User: I have a starting minibinder of 92 residues and its target, the rhamnolipids biosynthesis 3-oxoacyl-[acyl-carrier-protein] reductase from Actinomycetes. The target sequence may be one domain of the protein.

Target: MAESSLEEFSIQDWERVTQLCLTVPFFLTQALLPQLRAAASDEDPARVINIGSADGIKAPFLSTFPYPAAKAGLHHLTRQLGKVLGPEGIAVNAIAPGAFPSRRSAPVLAVHLDDFIAATPLRRIGRPDDIAGTVIYMASRAGAFLDGAVLSLDGGLVL

Starting binder: GFIEFDFSNIEPALIREDDDDDDDDDWYVLEIYVGGKPVAIFFYNEEEGKAVLIIDQDDDDDEFIDADDLLKIIKKQVDAFNEFLEDKRRRR

Co-folded model of the target and the binder:
């Protein structure tokens, strides 16, 4: 994840981050519309699940400027796509994770782990099972009435 | 961090194939790449009418990709998946 001062944040990093976090999700959904529509159902809709971020909900303390902007945009795009595709039997939702171990977060957690734990009401960072269980819920029959939602999965970080 | 599937073990357009077509529980998995990095996984069960597209980016080092090239990269992978599904329908 690109991090730099406001004064020196490069246009190259800005464009790369917005492309991956906002542009790609839209065009992937577009490209797979035929398959999503073929599987569409009123009782158990086809699903699109976008991985957003707590940073798209609450301004982060890290200087990662295009990332929180793009993730906030992705959250709102999720709502719009849910509105447009819901009548076709396709539900579109997002998970907004807090601090989780990943290749992207490893450098940030190496420096800020204690800060994230202290800021998180559940006093831990997330675990892989926290996300996996949420995806399974959203994709299962139990999640069939969920559409246009942005679910914070952050141990309370954004509160 | 998304981790329940090991994306490194799934090549683009790699689809599990059932040699016996009387089983309707097979899930097909398409892993989608942009800039050499996995950005999405698509779970598809044609016979159950189920599709789940999960979009998650974990990338620190990719270069910006021109918009026309981006669309071609996406389309190529989806087209390969569509051809696989068409071939499977013909064998049934």

How does the starting design sit?

Reply: In the model, the binder lays a strand and a helix on the target. Its third strand runs beside the target strand around Val48, with backbone hydrogen bonds from Ala51, Leu53 and Ile55 to target Arg47, Ile49 and Ile51. Ile55 also packs on target Pro25 and Leu28. The binder's helix sets Leu70, Leu71, Ile74 and Val78 against the target's helical surface, from Gln19 to Leu32. Between strand and helix, an acidic loop meets target residues such as Arg16 and Lys71. The structures are computed, and so is every verdict on whether a change helps, hurts or leaves binding alone; real binding is unknown.

User: Take the first mutant: phenylalanine in place of Tyr44 and valine in place of Ile54, both on strands. What happens?

Reply: The pair is predicted to be harmless, scoring level with the parent, which stays as it is. Tyr44 packs on target Gln35, and Phe44 does the same. Ile54 packs on target Ile49 and Val135, while the shorter Val54 only grazes them. Elsewhere, the binder's Asp60 gains a salt bridge with target Arg104. Keeping an aromatic ring at 44 probably preserves that contact without the hydroxyl.

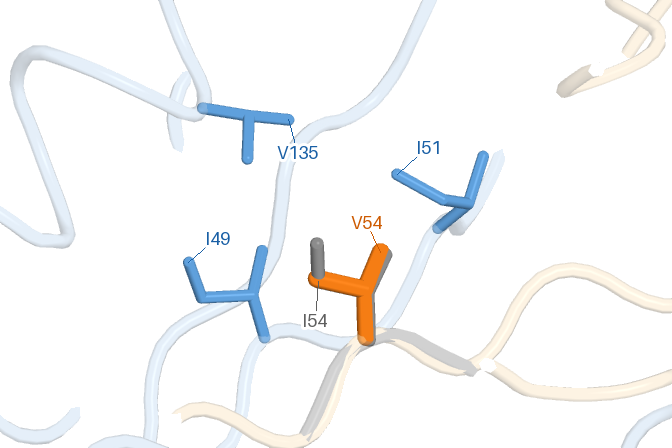
Close-up of valine in place of Ile54, with the old side chain in gray, the new one in orange and target residues Ile49, Ile51 and Val135 in blue. The close-ups each come from a single predicted structure, whose polar contacts are dashed; the text follows the consensus of the predictions, so the two can differ.

User: Next, a single change in the middle of the third strand: arginine in place of Ile55.

Reply: This mutant is expected to be a far weaker binder, so the parent is kept. Ile55 packs on target Pro25 and Leu28 and pairs through its backbone with Ile49 and Ile51. With Arg55, the model no longer places the binder reliably, so no new contacts can be read. The likely reason is that a long, charged side chain is a poor substitute for a greasy one in an oily pocket.

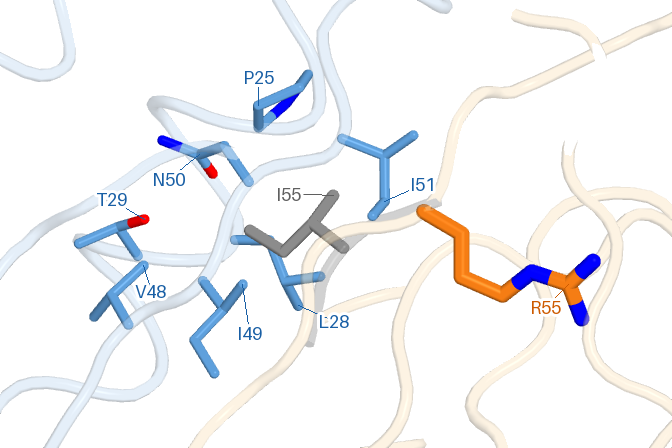
Close-up of arginine in place of Ile55, with target residues Pro25, Leu28, Thr29, Val48, Ile49, Asn50 and Ile51.

User: What about tyrosine in place of Phe81, on the binder's helix?

Reply: It scores below the parent, which carries on unchanged. Phe81 only brushes target Gln35, and Tyr81 has no lasting contact. The whole pose moves, and two contacts disappear: the binder's Phe64 with target Gln19, and its Ile74 with target Phe27. Those losses fit the verdict, but the contacts don't show why one added hydroxyl would cause the shift.

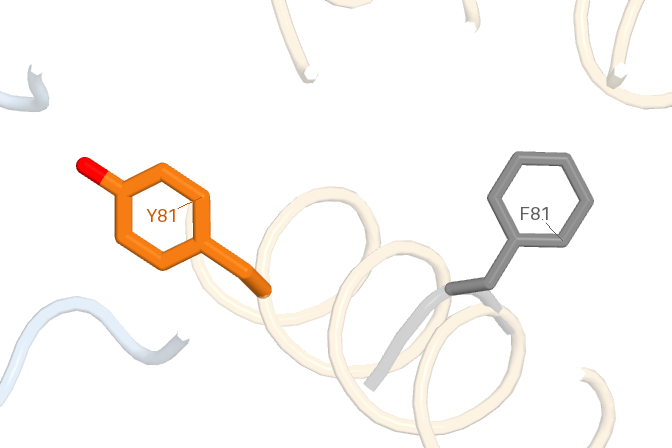
Close-up of tyrosine in place of Phe81, the old binder laid onto the new pose, with no target residue close enough to be drawn.

User: Now the binder's second residue, in the loop at its start: methionine in place of Phe2.

Reply: The change is predicted to weaken binding, and the parent stays. Neither Phe2 nor Met2 holds a steady contact here. The binder's Asp59 gains a backbone hydrogen bond with target Met1 and a salt bridge with target Arg16, while Ile54 stops packing on target Ile49. On balance these contacts don't account for the drop.

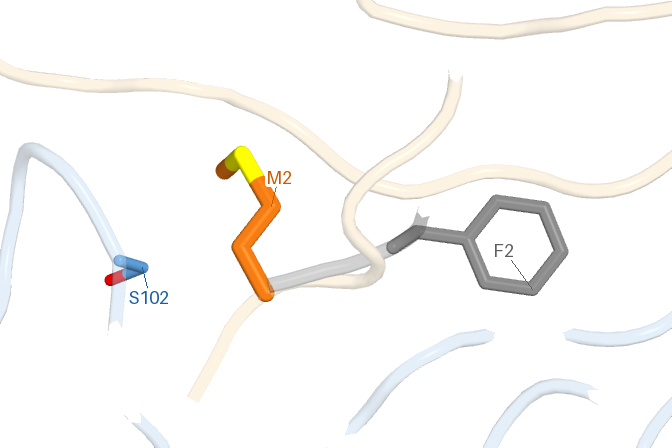
Close-up of methionine in place of Phe2, the old binder laid onto the new pose, with target residue Ser102.

User: One residue along, serine replaces Ile3. How does that mutant do?

Reply: It scores above the parent and becomes the new parent. Neither Ile3 nor Ser3 touches the target steadily, so any benefit is indirect. Around it, the binder's Ala13 now packs on target Ile136 and Gln57 on Cys21, while Asp58 trades packing on Arg104 for a salt bridge with Arg103. Ile54 loses its packing on Ile49. Perhaps a small polar side chain simply suits this spot better than a greasy one with no partner.

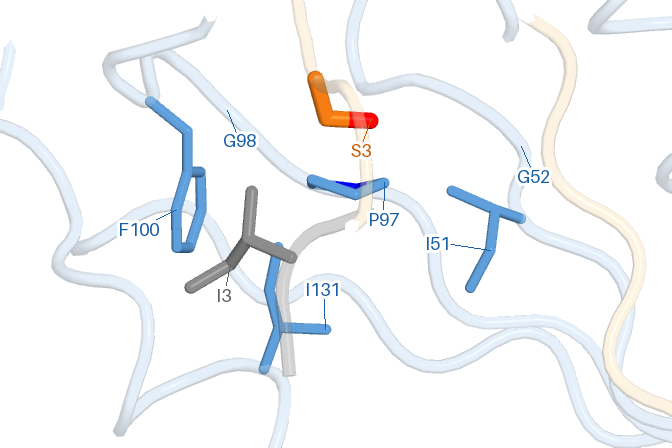
Close-up of serine in place of Ile3, the old binder laid onto the new pose, with target residues Ile51, Gly52, Pro97, Gly98, Phe100 and Ile131.

User: With Ser3 in place, consider two changes together: phenylalanine for Glu17, in a loop, and glutamate for Val52, on the third strand.

Reply: Together they are predicted to destabilize the complex, so the Ser3 parent remains. Glu17 packs on target Ser140, and Phe17 loses that. Val52 packs on target Arg47 and Ala139, but Glu52 keeps only Ala139. The binder's Phe5 and Ile10 also lose packing on target Ile131, Ala132 and Val135, though Ala51 and Ile54 gain contacts with Leu36 and Ile49. A charge beside Ala139 may be unfavorable, but the pair can't be split.

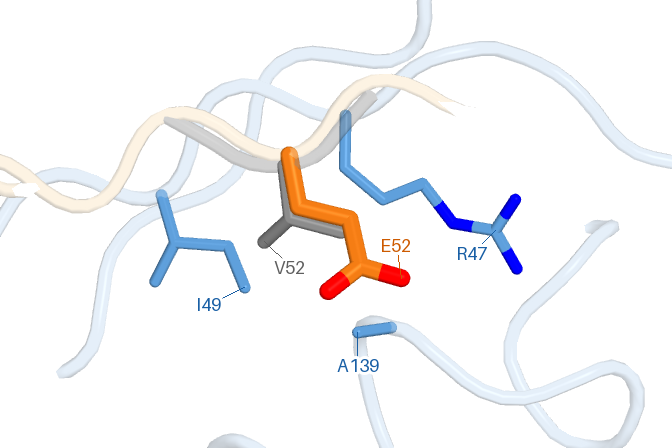
Close-up of glutamate in place of Val52, with target residues Arg47, Ile49 and Ala139.

User: The following mutant alters the loop after the third strand: threonine in place of Gln57 and glycine in place of Asp58.

Reply: This one is expected to be a stronger binder, and it takes over as the parent. Gln57 packs on target Leu20 and Cys21 and hydrogen-bonds to Lys71. Thr57 instead packs on Leu20, Val24 and Pro25, and its side chain hydrogen-bonds to the backbone of Leu20. Asp58 has a salt bridge with target Arg103, which Gly58 gives up. The binder's Phe7 also starts packing on target Ile131 and Val135. Compact Thr57 probably suits this greasy patch, but the two changes come as a pair and the credit is shared.

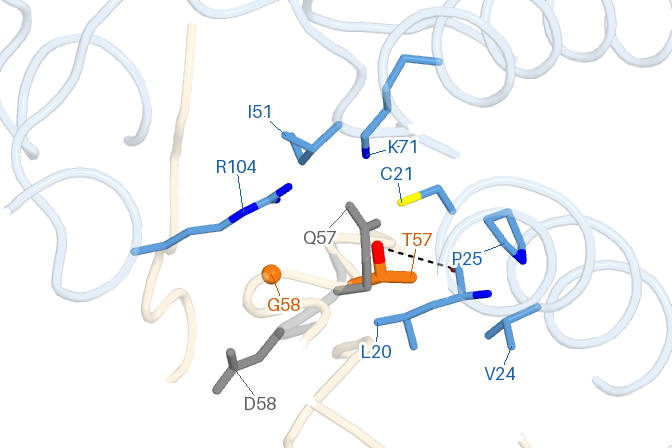
Close-up of threonine in place of Gln57 and glycine in place of Asp58, with target residues Leu20, Cys21, Val24, Pro25, Ile51, Lys71 and Arg104.

User: From that parent, what do valine in place of Ile10 and arginine in place of Lys50 do?

Reply: The mutant scores below the parent, which is retained. Ile10, in a loop, packs on target Val135 and Ile136; Val10 has no steady contact, plausibly because it is shorter. On the third strand, Lys50 hardly meets target Asp44, whereas Arg50 forms a salt bridge with it. That gain evidently doesn't make up for the rest, which includes the binder's Phe5 losing target Ile51, Pro97 and Phe100.

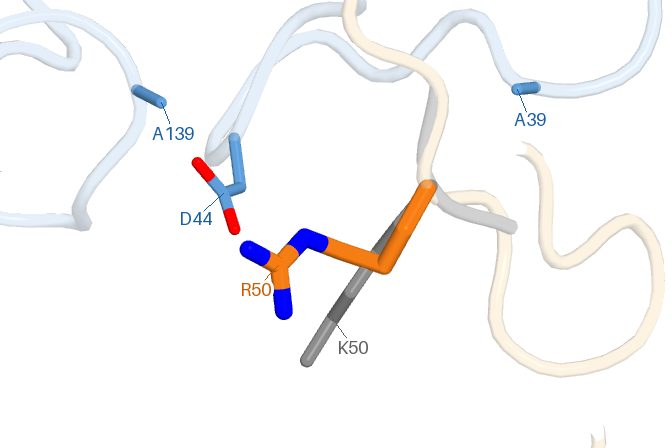
Close-up of arginine in place of Lys50, with target residues Ala39, Asp44 and Ala139.

User: Position 44 comes up again, this time with histidine in place of Tyr44, alongside tryptophan in place of Asn82 on the helix.

Reply: Binding is predicted to weaken greatly, and the parent stands. Tyr44 packs on target Gln35, while His44 touches nothing steadily. Asn82 hydrogen-bonds to that same Gln35, and Trp82 packs on it instead. Phe5 loses target Pro97 and Phe100, and Phe7 loses Ile51. Histidine is smaller and more polar than tyrosine, which may explain the lost packing, but the two changes' shares are unknown.

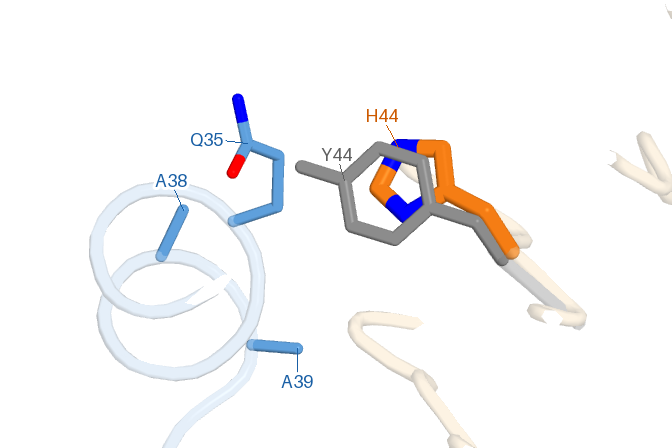
Close-up of histidine in place of Tyr44, with target residues Gln35, Ala38 and Ala39.

User: Here two small residues grow: arginine in place of Ala13, in a loop, and lysine in place of Gly49, on the third strand.

Reply: The pair is predicted to be very harmful, so nothing is carried forward. Neither Ala13 nor Arg13 has a steady contact. Gly49 just grazes target Ala39, and Lys49 packs on it. Despite that extra contact, Phe5 loses target Ile51, Pro97 and Phe100. Bulk and positive charge may be unwelcome at one or both sites, but the contacts don't say which.

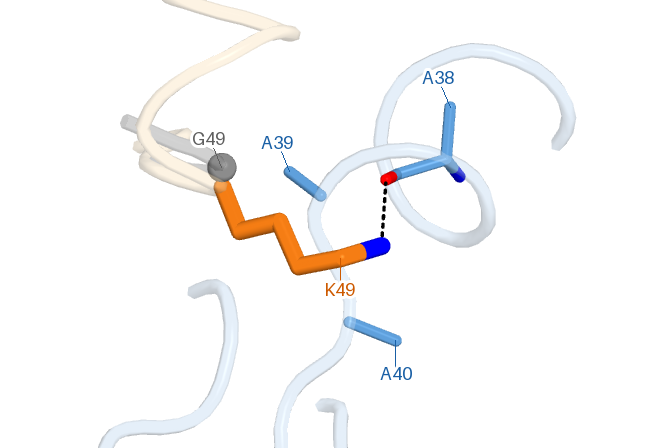
Close-up of lysine in place of Gly49, with target residues Ala38, Ala39 and Ala40.

User: Glutamate in place of Val52 returns, now with isoleucine in place of Leu71 on the helix.

Reply: Again the mutant is expected to be a weaker binder, and the parent is unchanged. Ile71 packs on target Phe27 just as Leu71 does. Glu52 keeps Ala139 but loses the packing of Val52 on Arg47. Phe5 once more lets go of Ile51, Pro97 and Phe100, while Ala51 and Ile54 gain packing on Leu36 and Ile49. The charge at 52 is a reasonable suspect, since both mutants carrying it score lower, though never alone.

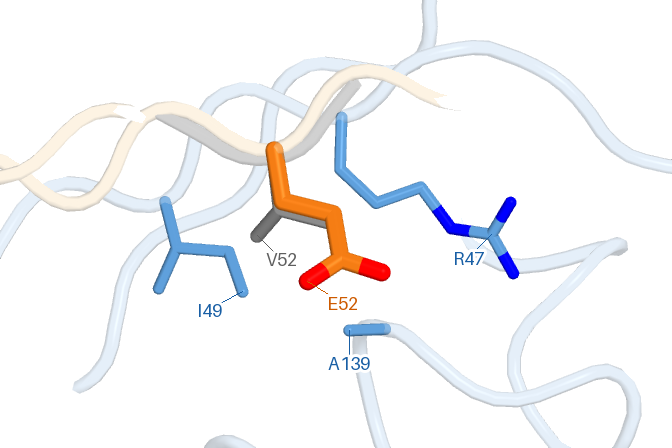
Close-up of glutamate in place of Val52, paired here with isoleucine in place of Leu71, with target residues Arg47, Ile49 and Ala139.

User: What of two loop changes, aspartate in place of Glu4 and methionine in place of Ile15?

Reply: They leave the score about where it was, and the parent is kept. Glu4 only skims target Ser102, Arg103 and Arg104, whereas Asp4 forms salt bridges with both arginines. Ile15 packs on target Ala139, and Met15 loses that contact. A gain of opposite charges and a loss of greasy packing may roughly cancel.

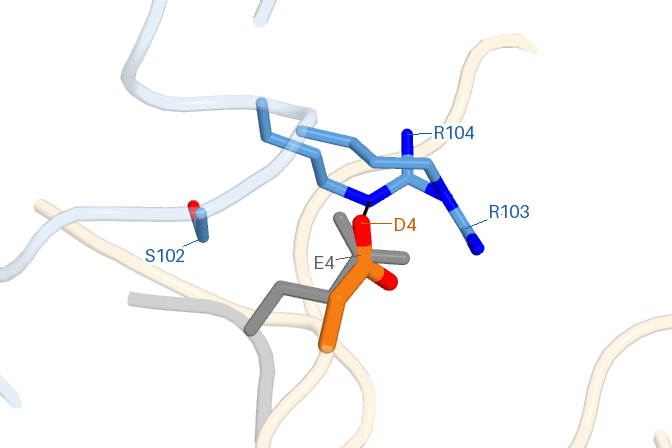
Close-up of aspartate in place of Glu4, with target residues Ser102, Arg103 and Arg104.

User: And tyrosine in place of Phe2, together with glutamate in place of Leu53 on the third strand?

Reply: That combination is predicted to weaken binding; the parent holds. In this parent Phe2 packs on target Met1, Leu62, Ser105 and Val108, while Tyr2 merely skims Phe100. Glu53 keeps Leu53's packing on Leu32 and Val48 and its backbone pairing with Arg47 and Ile49, and adds a hydrogen bond to Thr29. The binder's Val39, Ala40 and Phe42 gain packing on Leu28 or Leu36, but Phe5 loses Ile51, Pro97 and Phe100. A charge among greasy neighbors may cost more than one hydrogen bond returns, though Tyr2 may share the blame.

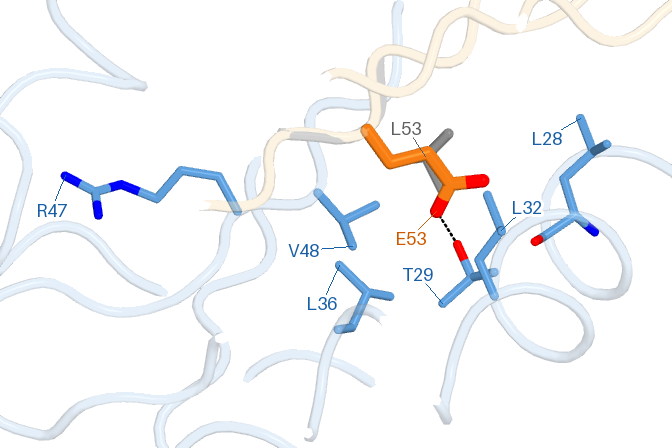
Close-up of glutamate in place of Leu53, with target residues Leu28, Thr29, Leu32, Leu36, Arg47 and Val48.

User: A single loop change now: glutamate in place of Asp60.

Reply: It is predicted to be harmless but no improvement, so Asp60 stays in the parent. Asp60 has a salt bridge with target Arg104, packs on it, and hydrogen-bonds to Arg16 through its backbone. Glu60 still packs on Arg104 but swaps the other two for a side-chain hydrogen bond to the backbone of Met1. The binder's Val34 also gains Val24. Both acids carry the same charge, which may be why either is tolerated.

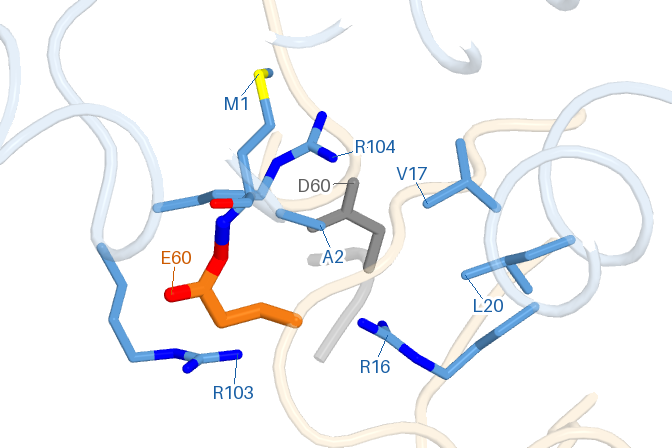
Close-up of glutamate in place of Asp60, with target residues Met1, Ala2, Arg16, Val17, Leu20, Arg103 and Arg104.

User: Then arginine in place of Glu63 and isoleucine in place of Phe64, just before the helix?

Reply: The pair scores below the parent, which is kept. Glu63 and Arg63 both only skim target Arg16, where a second positive charge may be unhelpful. Phe64 packs on target Glu15, Arg16 and Gln19; Ile64 reaches Gln12 and Arg16 instead. Phe42 gains Leu36, but Phe5 loses Pro97 and Phe100, and Phe7 loses Ile51. The two effects can't be separated.

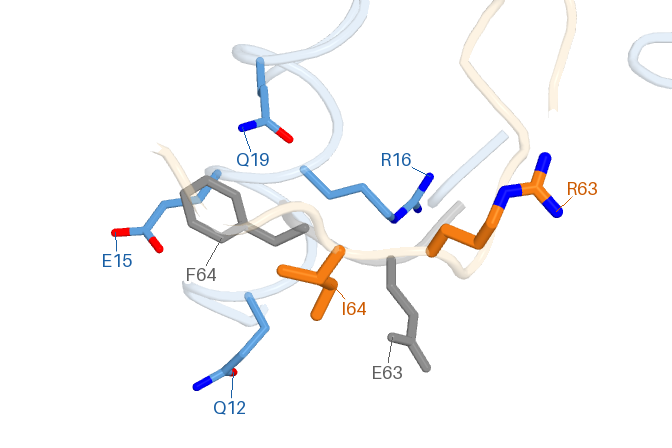
Close-up of isoleucine in place of Phe64 and arginine in place of Glu63, with target residues Gln12, Glu15, Arg16 and Gln19.

User: So which design is the best overall?

Reply: It is the parent carrying Ser3, Thr57 and Gly58, predicted to be a much stronger binder than the starting design, with a confidently modelled interface.

Final binder: GFSEFDFSNIEPALIREDDDDDDDDDWYVLEIYVGGKPVAIFFYNEEEGKAVLIIDTGDDDDEFIDADDLLKIIKKQVDAFNEFLEDKRRRR

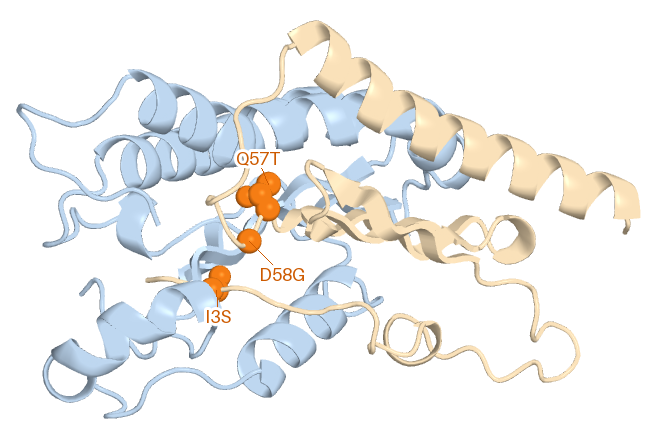
The whole final complex, with the target in pale blue, the binder in pale orange and the side chains that differ from the start as orange spheres.

User: What does this target want from a binder?

Reply: The predictions favor a greasy third strand paired with the target's strand. Ile55 is the clearest case: arginine there, on its own, is very costly. Val52 and Leu53 also look best left greasy, though glutamate was tried at each only alongside other changes.

On the helix, Leu70, Leu71, Ile74 and Val78 supply greasy packing, and Phe81 is better left alone. At 44, an aromatic ring over target Gln35 seems to be enough: phenylalanine is tolerated, while histidine appears in a much weaker pair.

In the opening loop, Phe2 is preferred to methionine, and serine suits position 3. Phe5, Phe7 and Ile10 should stay greasy against target residues such as Ile51, Ile131 and Val135. Phe5 loses contacts in many of the weaker mutants, which is a warning sign rather than a proven cause.

In the loop after the third strand, compact Thr57 with Gly58 is favored as a pair. An acid at 60, either aspartate or glutamate, suits a neighborhood with target Arg16 and Arg104.

Above all, avoid putting charge into the greasy strand, and don't expect one new salt bridge or hydrogen bond to repay lost packing.